Target, an anti-sigma factor antagonist from Desulfovibrionales: MQIDVSQIQDIVVIKPSGSMDATTTNIFVNACQESLDAGAVKILIDLAGIEYMSSAGLRGILTLLKGSRAKKVPVAFCNLQPMVSEVFKISGFTAMMPIYDTAEAALAKL

Starting binder, a 75-residue minibinder: MLSEAARRYLRILRRISRSGSLSAADIDRNIDELDRFWSELDDDDKRRLYIALMNYYRRRRRRRRRDGDDAFFPF

Here is the predicted structure of the unmutated complex.
């Protein structure tokens, strides 16, 4: 798993690539936690590079949500591929956080 | 066949996904509840739960694409 971290204005953009499974989810969660610890005030997760998300990946998303809400940091997601989008919907994540079709749409609304 | 623990977890997910507007406190409770009951699932439960969700998704997506009636909302 490769993770690109960048910043656009006051928004930290975290873009993982590869599979999000039991062997890789901790890498993603650690990158998110490091951004929170460094004082990120808004975070965008760009999932364009993720075709597969296991149950461990879902747990990683829960961990991110818990950490970001404790610090009152808004988090949004974008570029969900169809399989990941359905998993988010069934898992109830769409009721708890904003999801956008594109990074541009997310950046306009964060 | 899903275990009782896995069925309970699935019911919690469905309840959350059907929720309307949620307060900040509601979201925190939902996250804590999922976190707690996730730890009660063994590895077989987690695998079976995921397969059941993916099979449900694949069936609904194939049916909707054949009908051609929903590009944004496959349910």
């Amino acid at each position: 798993m490769q993770i690109d971290v960048s910043q656009i204005q006051d928004i930290v953009v975290i873009k993982p690539s590869g599979s999000m499974d039991a062997t890789t989810t901790n890498i993603f969660v650690n990158a998110c936690q490091e951004s929170l610890d460094a004082g990120a005030v808004k975070i965008l997760i760009d999932l364009a590079g993720i075709e597969y998300m296991s149950s461990a990946g879902l747990r990683g998303i829960l961990t991110l949500l818990k950490g970001s809400r404790a610090k009152k940091v808004p988090v949004a997601f974008c570029n969900l591929q169809p399989m990941v989008s359905e998993v988010f919907k069934i898992s109830g994540f769409t009721a708890m956080m904003p999801i956008y079709d594109t990074a541009e749409a997310a950046l306009a609304k964060l | 066949m899903l275990s009782e623990a896995a069925r309970r977890y699935l019911r919690i997910l469905r309840r959350i996904s059907r929720s309307g507007s949620l307060s900040a406190a509601d979201i925190d409770r939902n996250i804590d509840e999922l976190d707690r009951f996730w730890s009660e699932l063994d590895d077989d439960d987690k695998r079976r739960l995921y397969i059941a969700l993916m099979n449900y998704y694949r069936r609904r997506r194939r049916r909707r694409r054949r009908d051609g009636d929903d590009a944004f909302f496959p349910f």

The site was a largely helical face of the target. Its hydrophobic side chains, including L62, L65, I90 and M96, lay alongside the basic R59, K66 and R69 and the small polar S54, S55 and S91. The starting binder laid its second helix along the basic residues, with its first helix near target S91 and its third near target I90.

All structures and binding outcomes here were predicted computationally, not measured. Each trial was compared with the parent sequence, meaning the best design up to that point. Residues belong to the binder unless marked as the target's.

## Trial 1: positions 34 and 71

L34->A shortened a helix 2 leucine that lay against target L62, and A71->I enlarged a loop residue with no consistent target contact. The modelled interface deteriorated, and the starting binder remained the parent sequence. No reliable binding pose emerged, so the responsibility could not be assigned to either mutation.

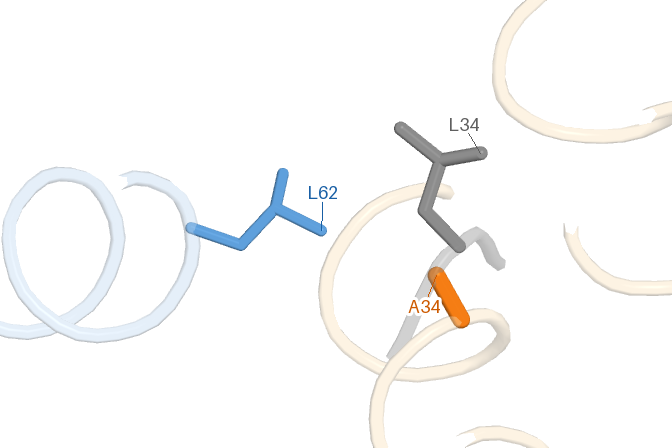
L34->A beside target L62, with the old side chain in gray, the new one in orange and the target in blue. These views use one predicted model apiece and draw its polar contacts as dashes; a bond that most other predictions lack is treated as absent in the text.

## Trial 2: positions 28, 34, 50 and 57

D28->S removed a salt bridge to target R69, and L34->M changed the residue on target L62. Y50->F and Y57->F took the hydroxyls from tyrosines touching target Y52, S54 and S55, and target M83 and E86, respectively. The result was a predicted loss, with no dependable pose. Losing the charge pair may have contributed, but no mutation was tested alone.

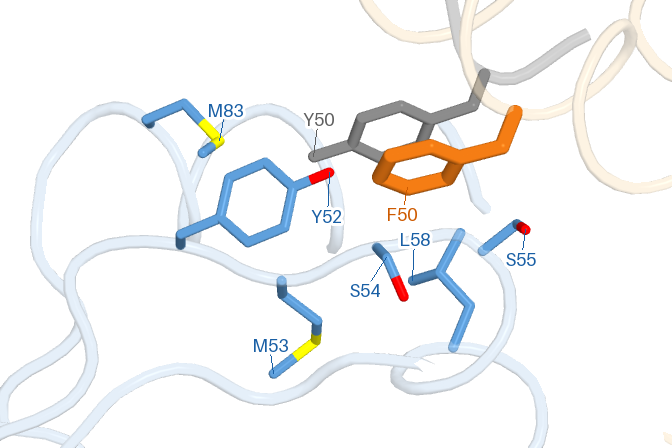
Y50->F overlaid on the earlier pose, near target Y52, S54, S55 and M83.

## Trial 3: positions 38 and 46

W38->F shrank an aromatic resting on target S55 and R59. K46->F replaced a helix 3 lysine that only grazed target S55. The pair was predicted to be advantageous and gave the new parent sequence.

The binder shifted its pose. F38 now touched target L58 and L62 as well as S55 and R59, while F46 covered target S54, S55 and L58. Y9 gained hydrogen bonds to the backbone of target I90 and S91, although I16 and L34 lost earlier contacts. The phenyl rings probably buried target L58 better than tryptophan and a charged lysine had.

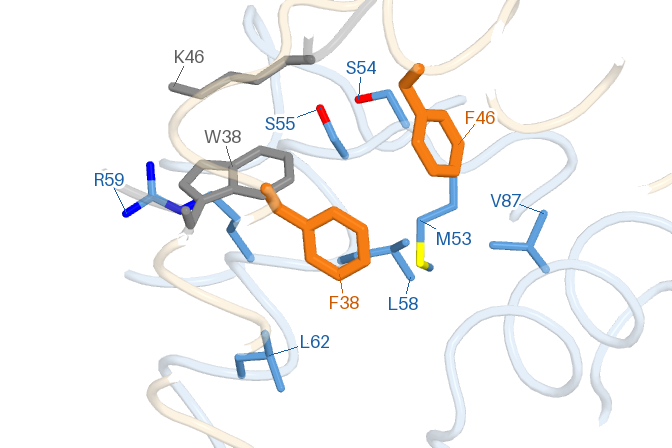
W38->F and K46->F around target S54, S55, L58, R59 and L62.

## Trial 4: positions 34 and 75

L34->E put a charge in place of a leucine that now lay on target M96. F75->L changed the terminal residue, which touched target K89 and G92. The modelled interface was essentially unchanged, and the parent sequence was retained. E34 only brushed the target, L75 made no lasting contact, and Y9 lost its bond to the backbone of target I90. Neither original side chain appeared essential.

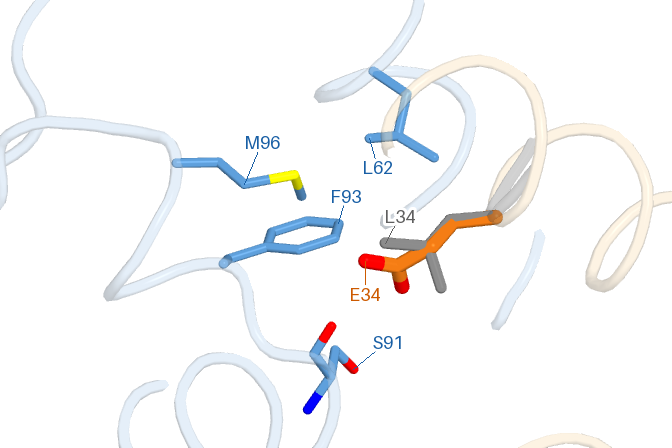
L34->E near target L62, S91, F93 and M96.

## Trial 5: positions 24, 30, 50 and 54

A24->E added an acid where the backbone already hydrogen-bonded to target R69, and N30->F enlarged a residue just reaching target M96. Y50->L changed a residue on target V87 and I90, and M54->K another on target I90. Together they gave a predicted gain, and all were carried forward.

E24 kept the backbone bond and added a salt bridge to target R69. K54 moved onto target E86, L50 kept the tyrosine's partners, and F30 still only skimmed target M96. Better charge matching was a plausible cause, though no single mutation could be credited.

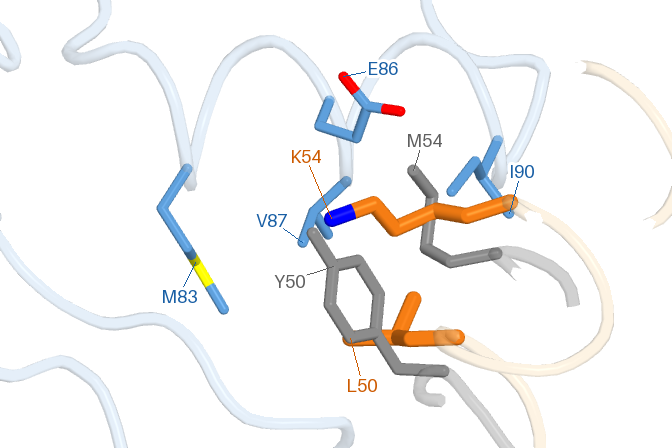
Y50->L and M54->K near target M83, E86, V87 and I90.

## Trial 6: positions 27 and 54

I27->F enlarged a residue lying on target R69 and M96, and K54->L removed the charge beside target E86. This combination was predicted to be damaging and was dropped. F27 kept the same partners and L54 added target I90, but E24 lost its salt bridge and L22 left target A95. The bulkier ring may have disturbed the packing around target R69.

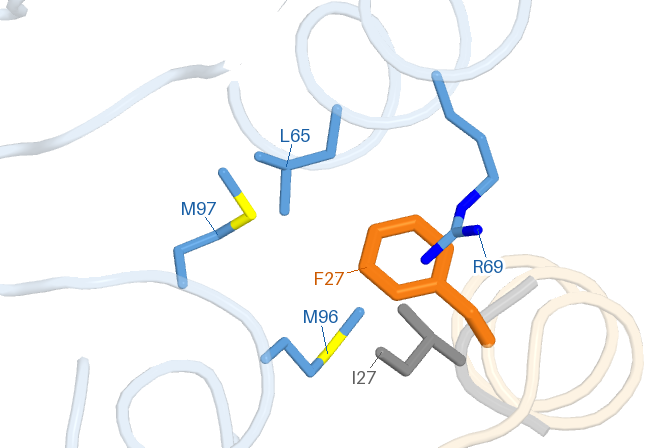
I27->F among target L65, R69, M96 and M97.

## Trial 7: positions 31, 38, 43 and 72

I31->Q made a residue polar where it met target L62, L65, K66 and M96. F38->V removed the ring from target S55, L58, R59 and L62. D43->N altered a marginal contact with target S54, and F72->I a loop residue without a stable partner. A large predicted loss followed, and no convincing pose was found. Weakening the central hydrophobic contacts at 31 and 38 together was the likeliest explanation.

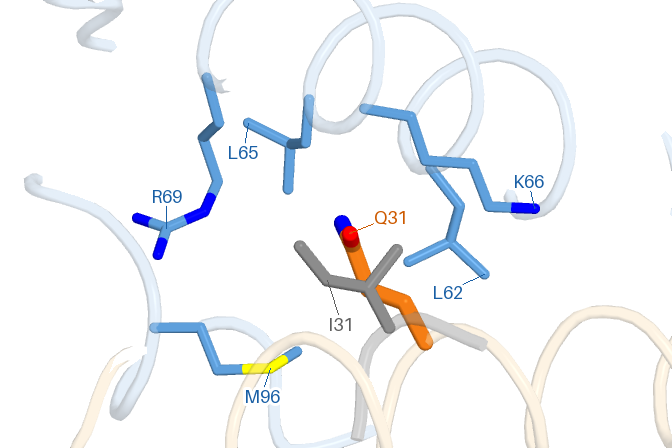
I31->Q overlaid on the earlier pose, near target L62, L65, K66 and M96.

## Trial 8: positions 24 and 31

E24->M removed an acid paired with target R69, while I31->V trimmed the isoleucine on target L62, L65, K66 and M96. The modelled interface deteriorated, leaving the parent sequence in place. M24 rested on target R69 without the salt bridge or backbone bond, and V31 no longer reached target L65 or M96. Either the lost polar bonds or the thinner packing could have accounted for this.

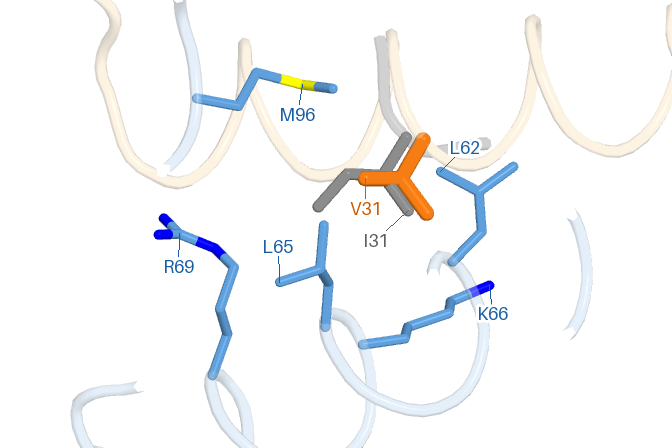
I31->V near target L62, L65, K66 and M96.

## Trial 9: positions 22, 32, 46 and 54

L22->A shortened a loop residue on target A95, and D32->L removed a salt bridge to target K66. F46->R replaced the ring on target S54, S55 and L58, and K54->M changed the residue beside target E86. The set was predicted to be severely damaging, with no trustworthy pose. Arginine was probably a poor cover for target L58, though the other mutations may have shared the blame.

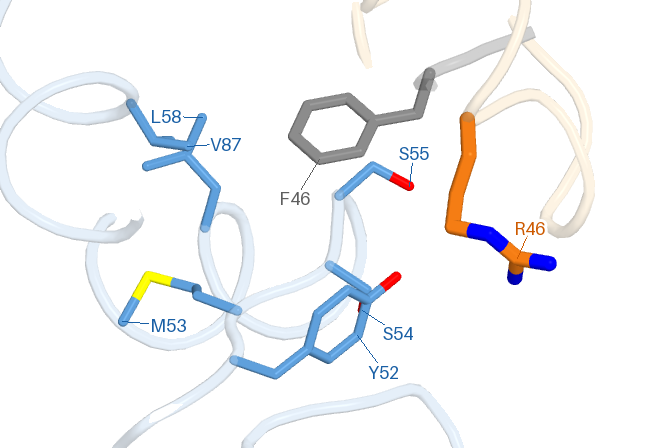
F46->R near target S54, S55, L58 and V87.

## Trial 10: positions 24, 34, 41 and 46

E24->A removed the acid at target R69, and L34->T changed a residue now on target F93. L41->D charged a loop residue at the edge of target S55, and F46->Y added a hydroxyl to the ring over target S54, S55 and L58. The modelled interface deteriorated sharply, and the binder could not be placed reliably. Extra polarity near target L58 and the missing salt bridge were both possible causes.

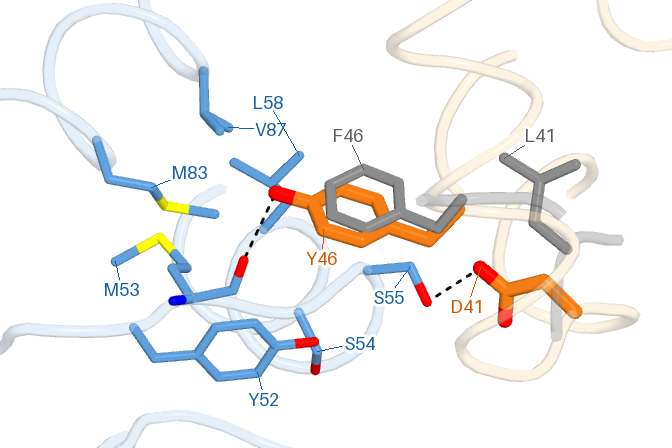
F46->Y and L41->D near target S54, S55 and L58.

## Trial 11: positions 35 and 43

D35->L replaced an aspartate with salt bridges to target R59 and K66 and a backbone hydrogen bond to R59. D43->Y enlarged a residue that grazed target S54. Both were predicted to be tolerated, but brought no gain and were not kept. L35 lay against target R59 and L62, while Y43 stayed peripheral. Hydrophobic packing may have compensated for the lost charge pairs.

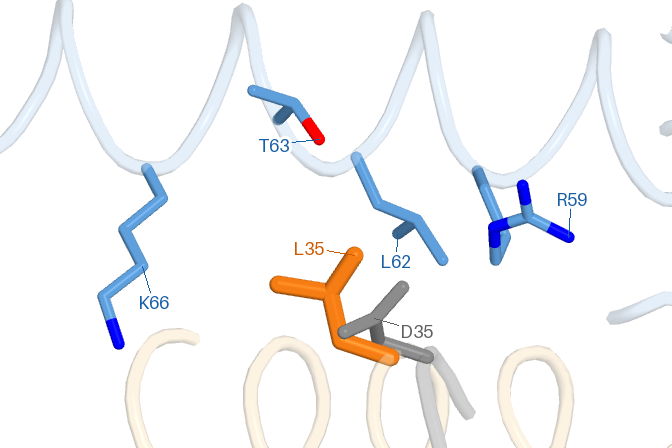
D35->L near target R59, L62, T63 and K66.

## Trial 12: positions 34, 35, 43 and 53

L34->V and L53->I put beta-branched side chains in place of leucines on target F93 and I90, respectively. D35->Y removed the acid between target R59 and K66, and D43->V changed the residue near target S54. The outcome was a predicted loss. V34 touched target L62 and Y35 touched target R59 and L62, but I53 and Y9 both lost hold of target I90. Since replacing D35 and D43 had been tolerated before, poorer coverage of target I90 was a reasonable suspect.

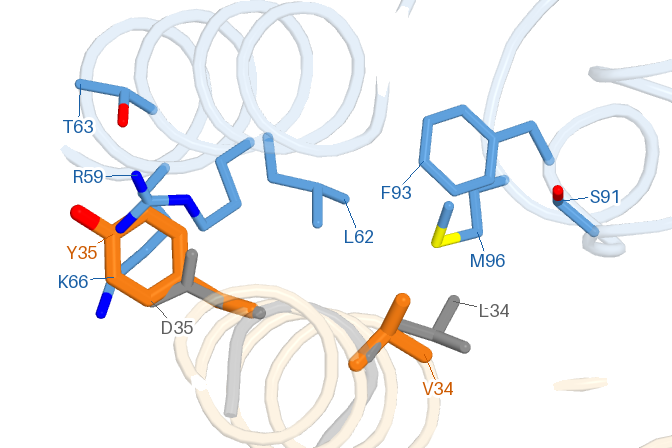
D35->Y and L34->V near target R59, L62, K66 and F93.

## Trial 13: positions 34 and 54

L34->A cut back the leucine on target F93, and K54->M restored the original methionine in place of the lysine at target E86. The modelled interface improved greatly, and this became the parent sequence.

A34 made only faint contact with target L62, but F30 and F38 both reached target F93. M54 returned to target I90, and L22 gained target M96. The small alanine may have made room for the flanking rings. L34->A had fared badly in trial 1, before those phenylalanines existed, and K54->M in trial 9 among other mutations, so context evidently mattered.

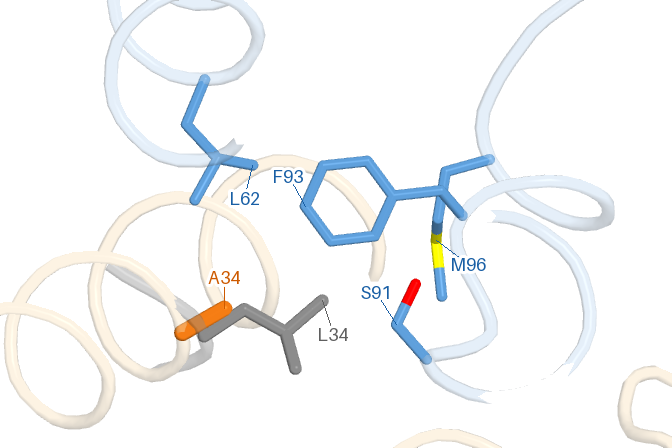
L34->A near target L62, S91, F93 and M96.

## Trial 14: positions 22 and 39

L22->P changed the loop residue on target A95 and M96, and S39->A removed a hydroxyl next to target R59. They were predicted to be damaging and were discarded. P22 left target M96 and scarcely reached A95, while A39 drew back from target R59. Proline was probably too short or rigid to cover this hydrophobic edge, although S39 may also have mattered.

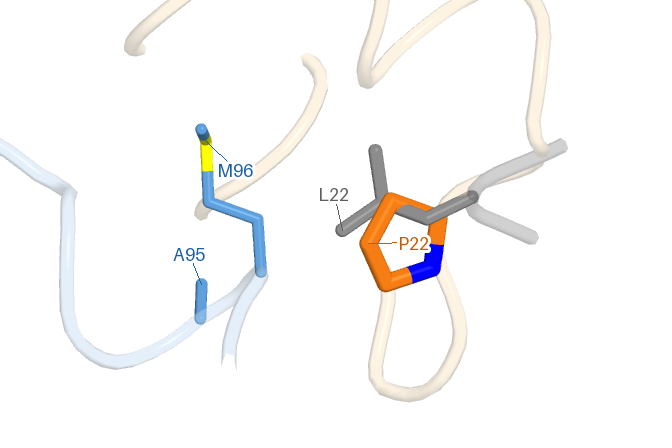
L22->P beside target A95 and M96.

## Trial 15: positions 9, 32, 38 and 46

Y9->T shortened the tyrosine bonded to the backbone of target S91, and D32->Q neutralized the partner of target K66. F38->H and F46->Y made both rings on target S55 and L58 more polar. The predicted loss was large, and no credible pose remained. The patch around target L58 may need nonpolar rings, but the simultaneous changes left that uncertain.

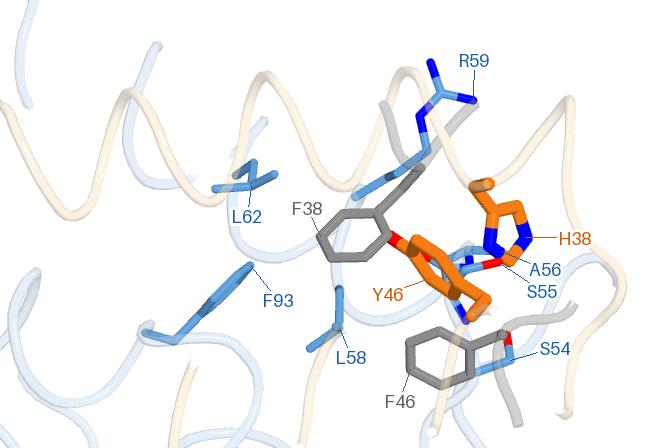
F38->H and F46->Y overlaid on the earlier pose, near target S55, L58, R59 and F93.

## Trial 16: positions 28, 31, 38 and 72

D28->S removed a salt bridge to target R69, and I31->L reshaped the residue on target L62 and L65. F38->Y added a hydroxyl to the ring touching target S55, L58, R59 and F93, while F72->K changed a residue with no regular contact. The modelled interface deteriorated markedly. Y38 gained a hydrogen bond to target S91 but lost F93, L31 traded target L62 for K66, and S28 hardly reached target R69. The new bond apparently could not repay the lost packing and charge pairing.

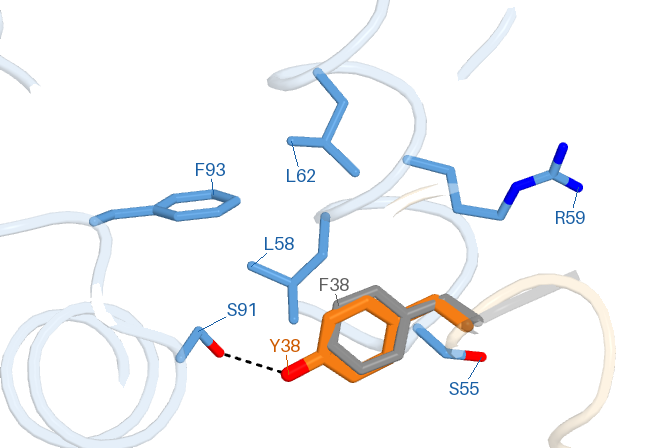
F38->Y among target S55, L58, R59, S91 and F93.

## Trial 17: positions 9 and 74

Y9->M replaced the tyrosine that lay on target S91 and bonded to its backbone. P74->G loosened a tail position with no persistent target contact. This pair was predicted to be highly damaging. M9 only brushed target S91, Y57 lost its hydrogen bond to the backbone of target I90, and L22 left target A95. Methionine cannot donate the tyrosine's hydrogen bond, which was the likelier cause, though a more flexible tail could have contributed.

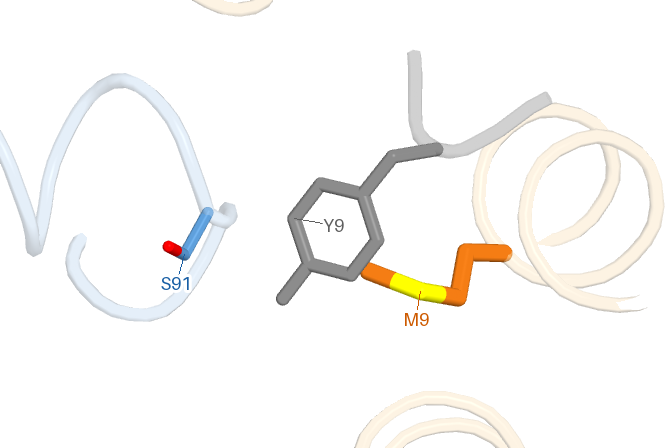
Y9->M beside target S91, with the old binder overlaid on the new pose.

## Trial 18: positions 27, 30, 54 and 72

I27->S shortened a residue on target R69, and F30->N removed the ring on target L62, F93 and M96. M54->F enlarged the residue on target I90, and F72->Y changed one with no fixed partner. A large predicted loss resulted, without a reliable pose. Small polar residues at 27 and 30 probably left the target's hydrophobic surface uncovered.

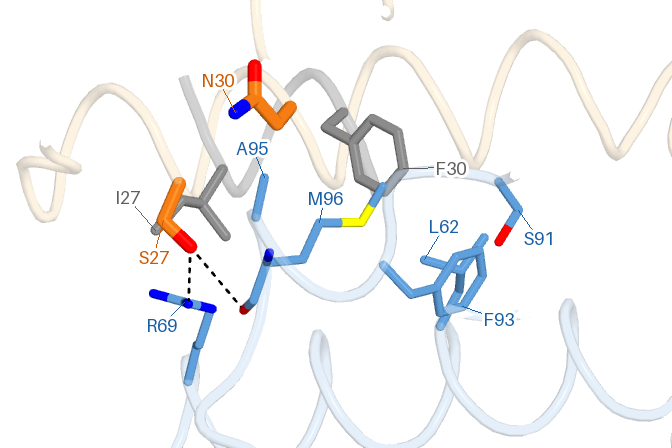
F30->N and I27->S near target L62, R69, F93 and M96.

## The best design and the target's preferences

The best design came from trial 13, with a confidently modelled interface and a large predicted gain over the start. It carried A24->E, N30->F, L34->A, W38->F, K46->F and Y50->L.

Final binder: MLSEAARRYLRILRRISRSGSLSEADIDRFIDEADRFFSELDDDDFRRLLIALMNYYRRRRRRRRRDGDDAFFPF

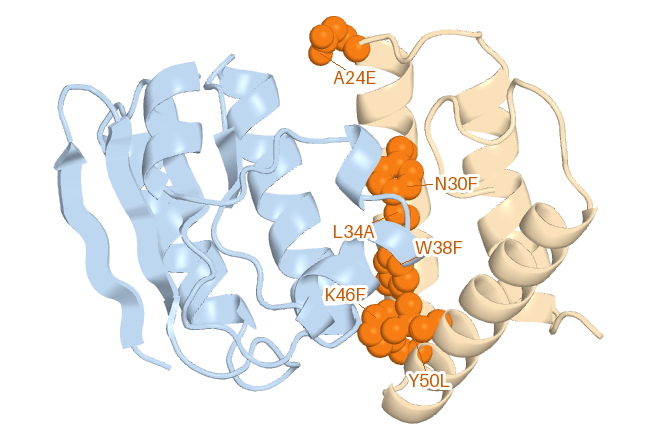
The final complex, with the target in pale blue, the binder in pale orange and side chains that differ from the start as orange spheres.

The predictions favored a hydrophobic center. F38 and F46 covered target L58, F30 and I31 met target L62, and a small residue at 34 sat between the rings that reached target F93. L22 and F73 covered target A95 and M96, while L50, L53 and M54 surrounded target I90. At the margins, the models favored tyrosines at 9 and 57, bonded to the backbone of target S91 and I90, and acids at 24, 28 and 32, paired with target R69 and K66. Positions 35 and 43 were more permissive.

Changes to avoid, on these predictions, included polar or charged replacements for the rings at 30, 38 and 46, even tyrosine at the latter two. Replacing I27, I31 or Y9, shortening L22, or removing the acids at 24, 28 or 32 also accompanied predicted losses. Every trial combined mutations, so these preferences for individual positions remained inferences.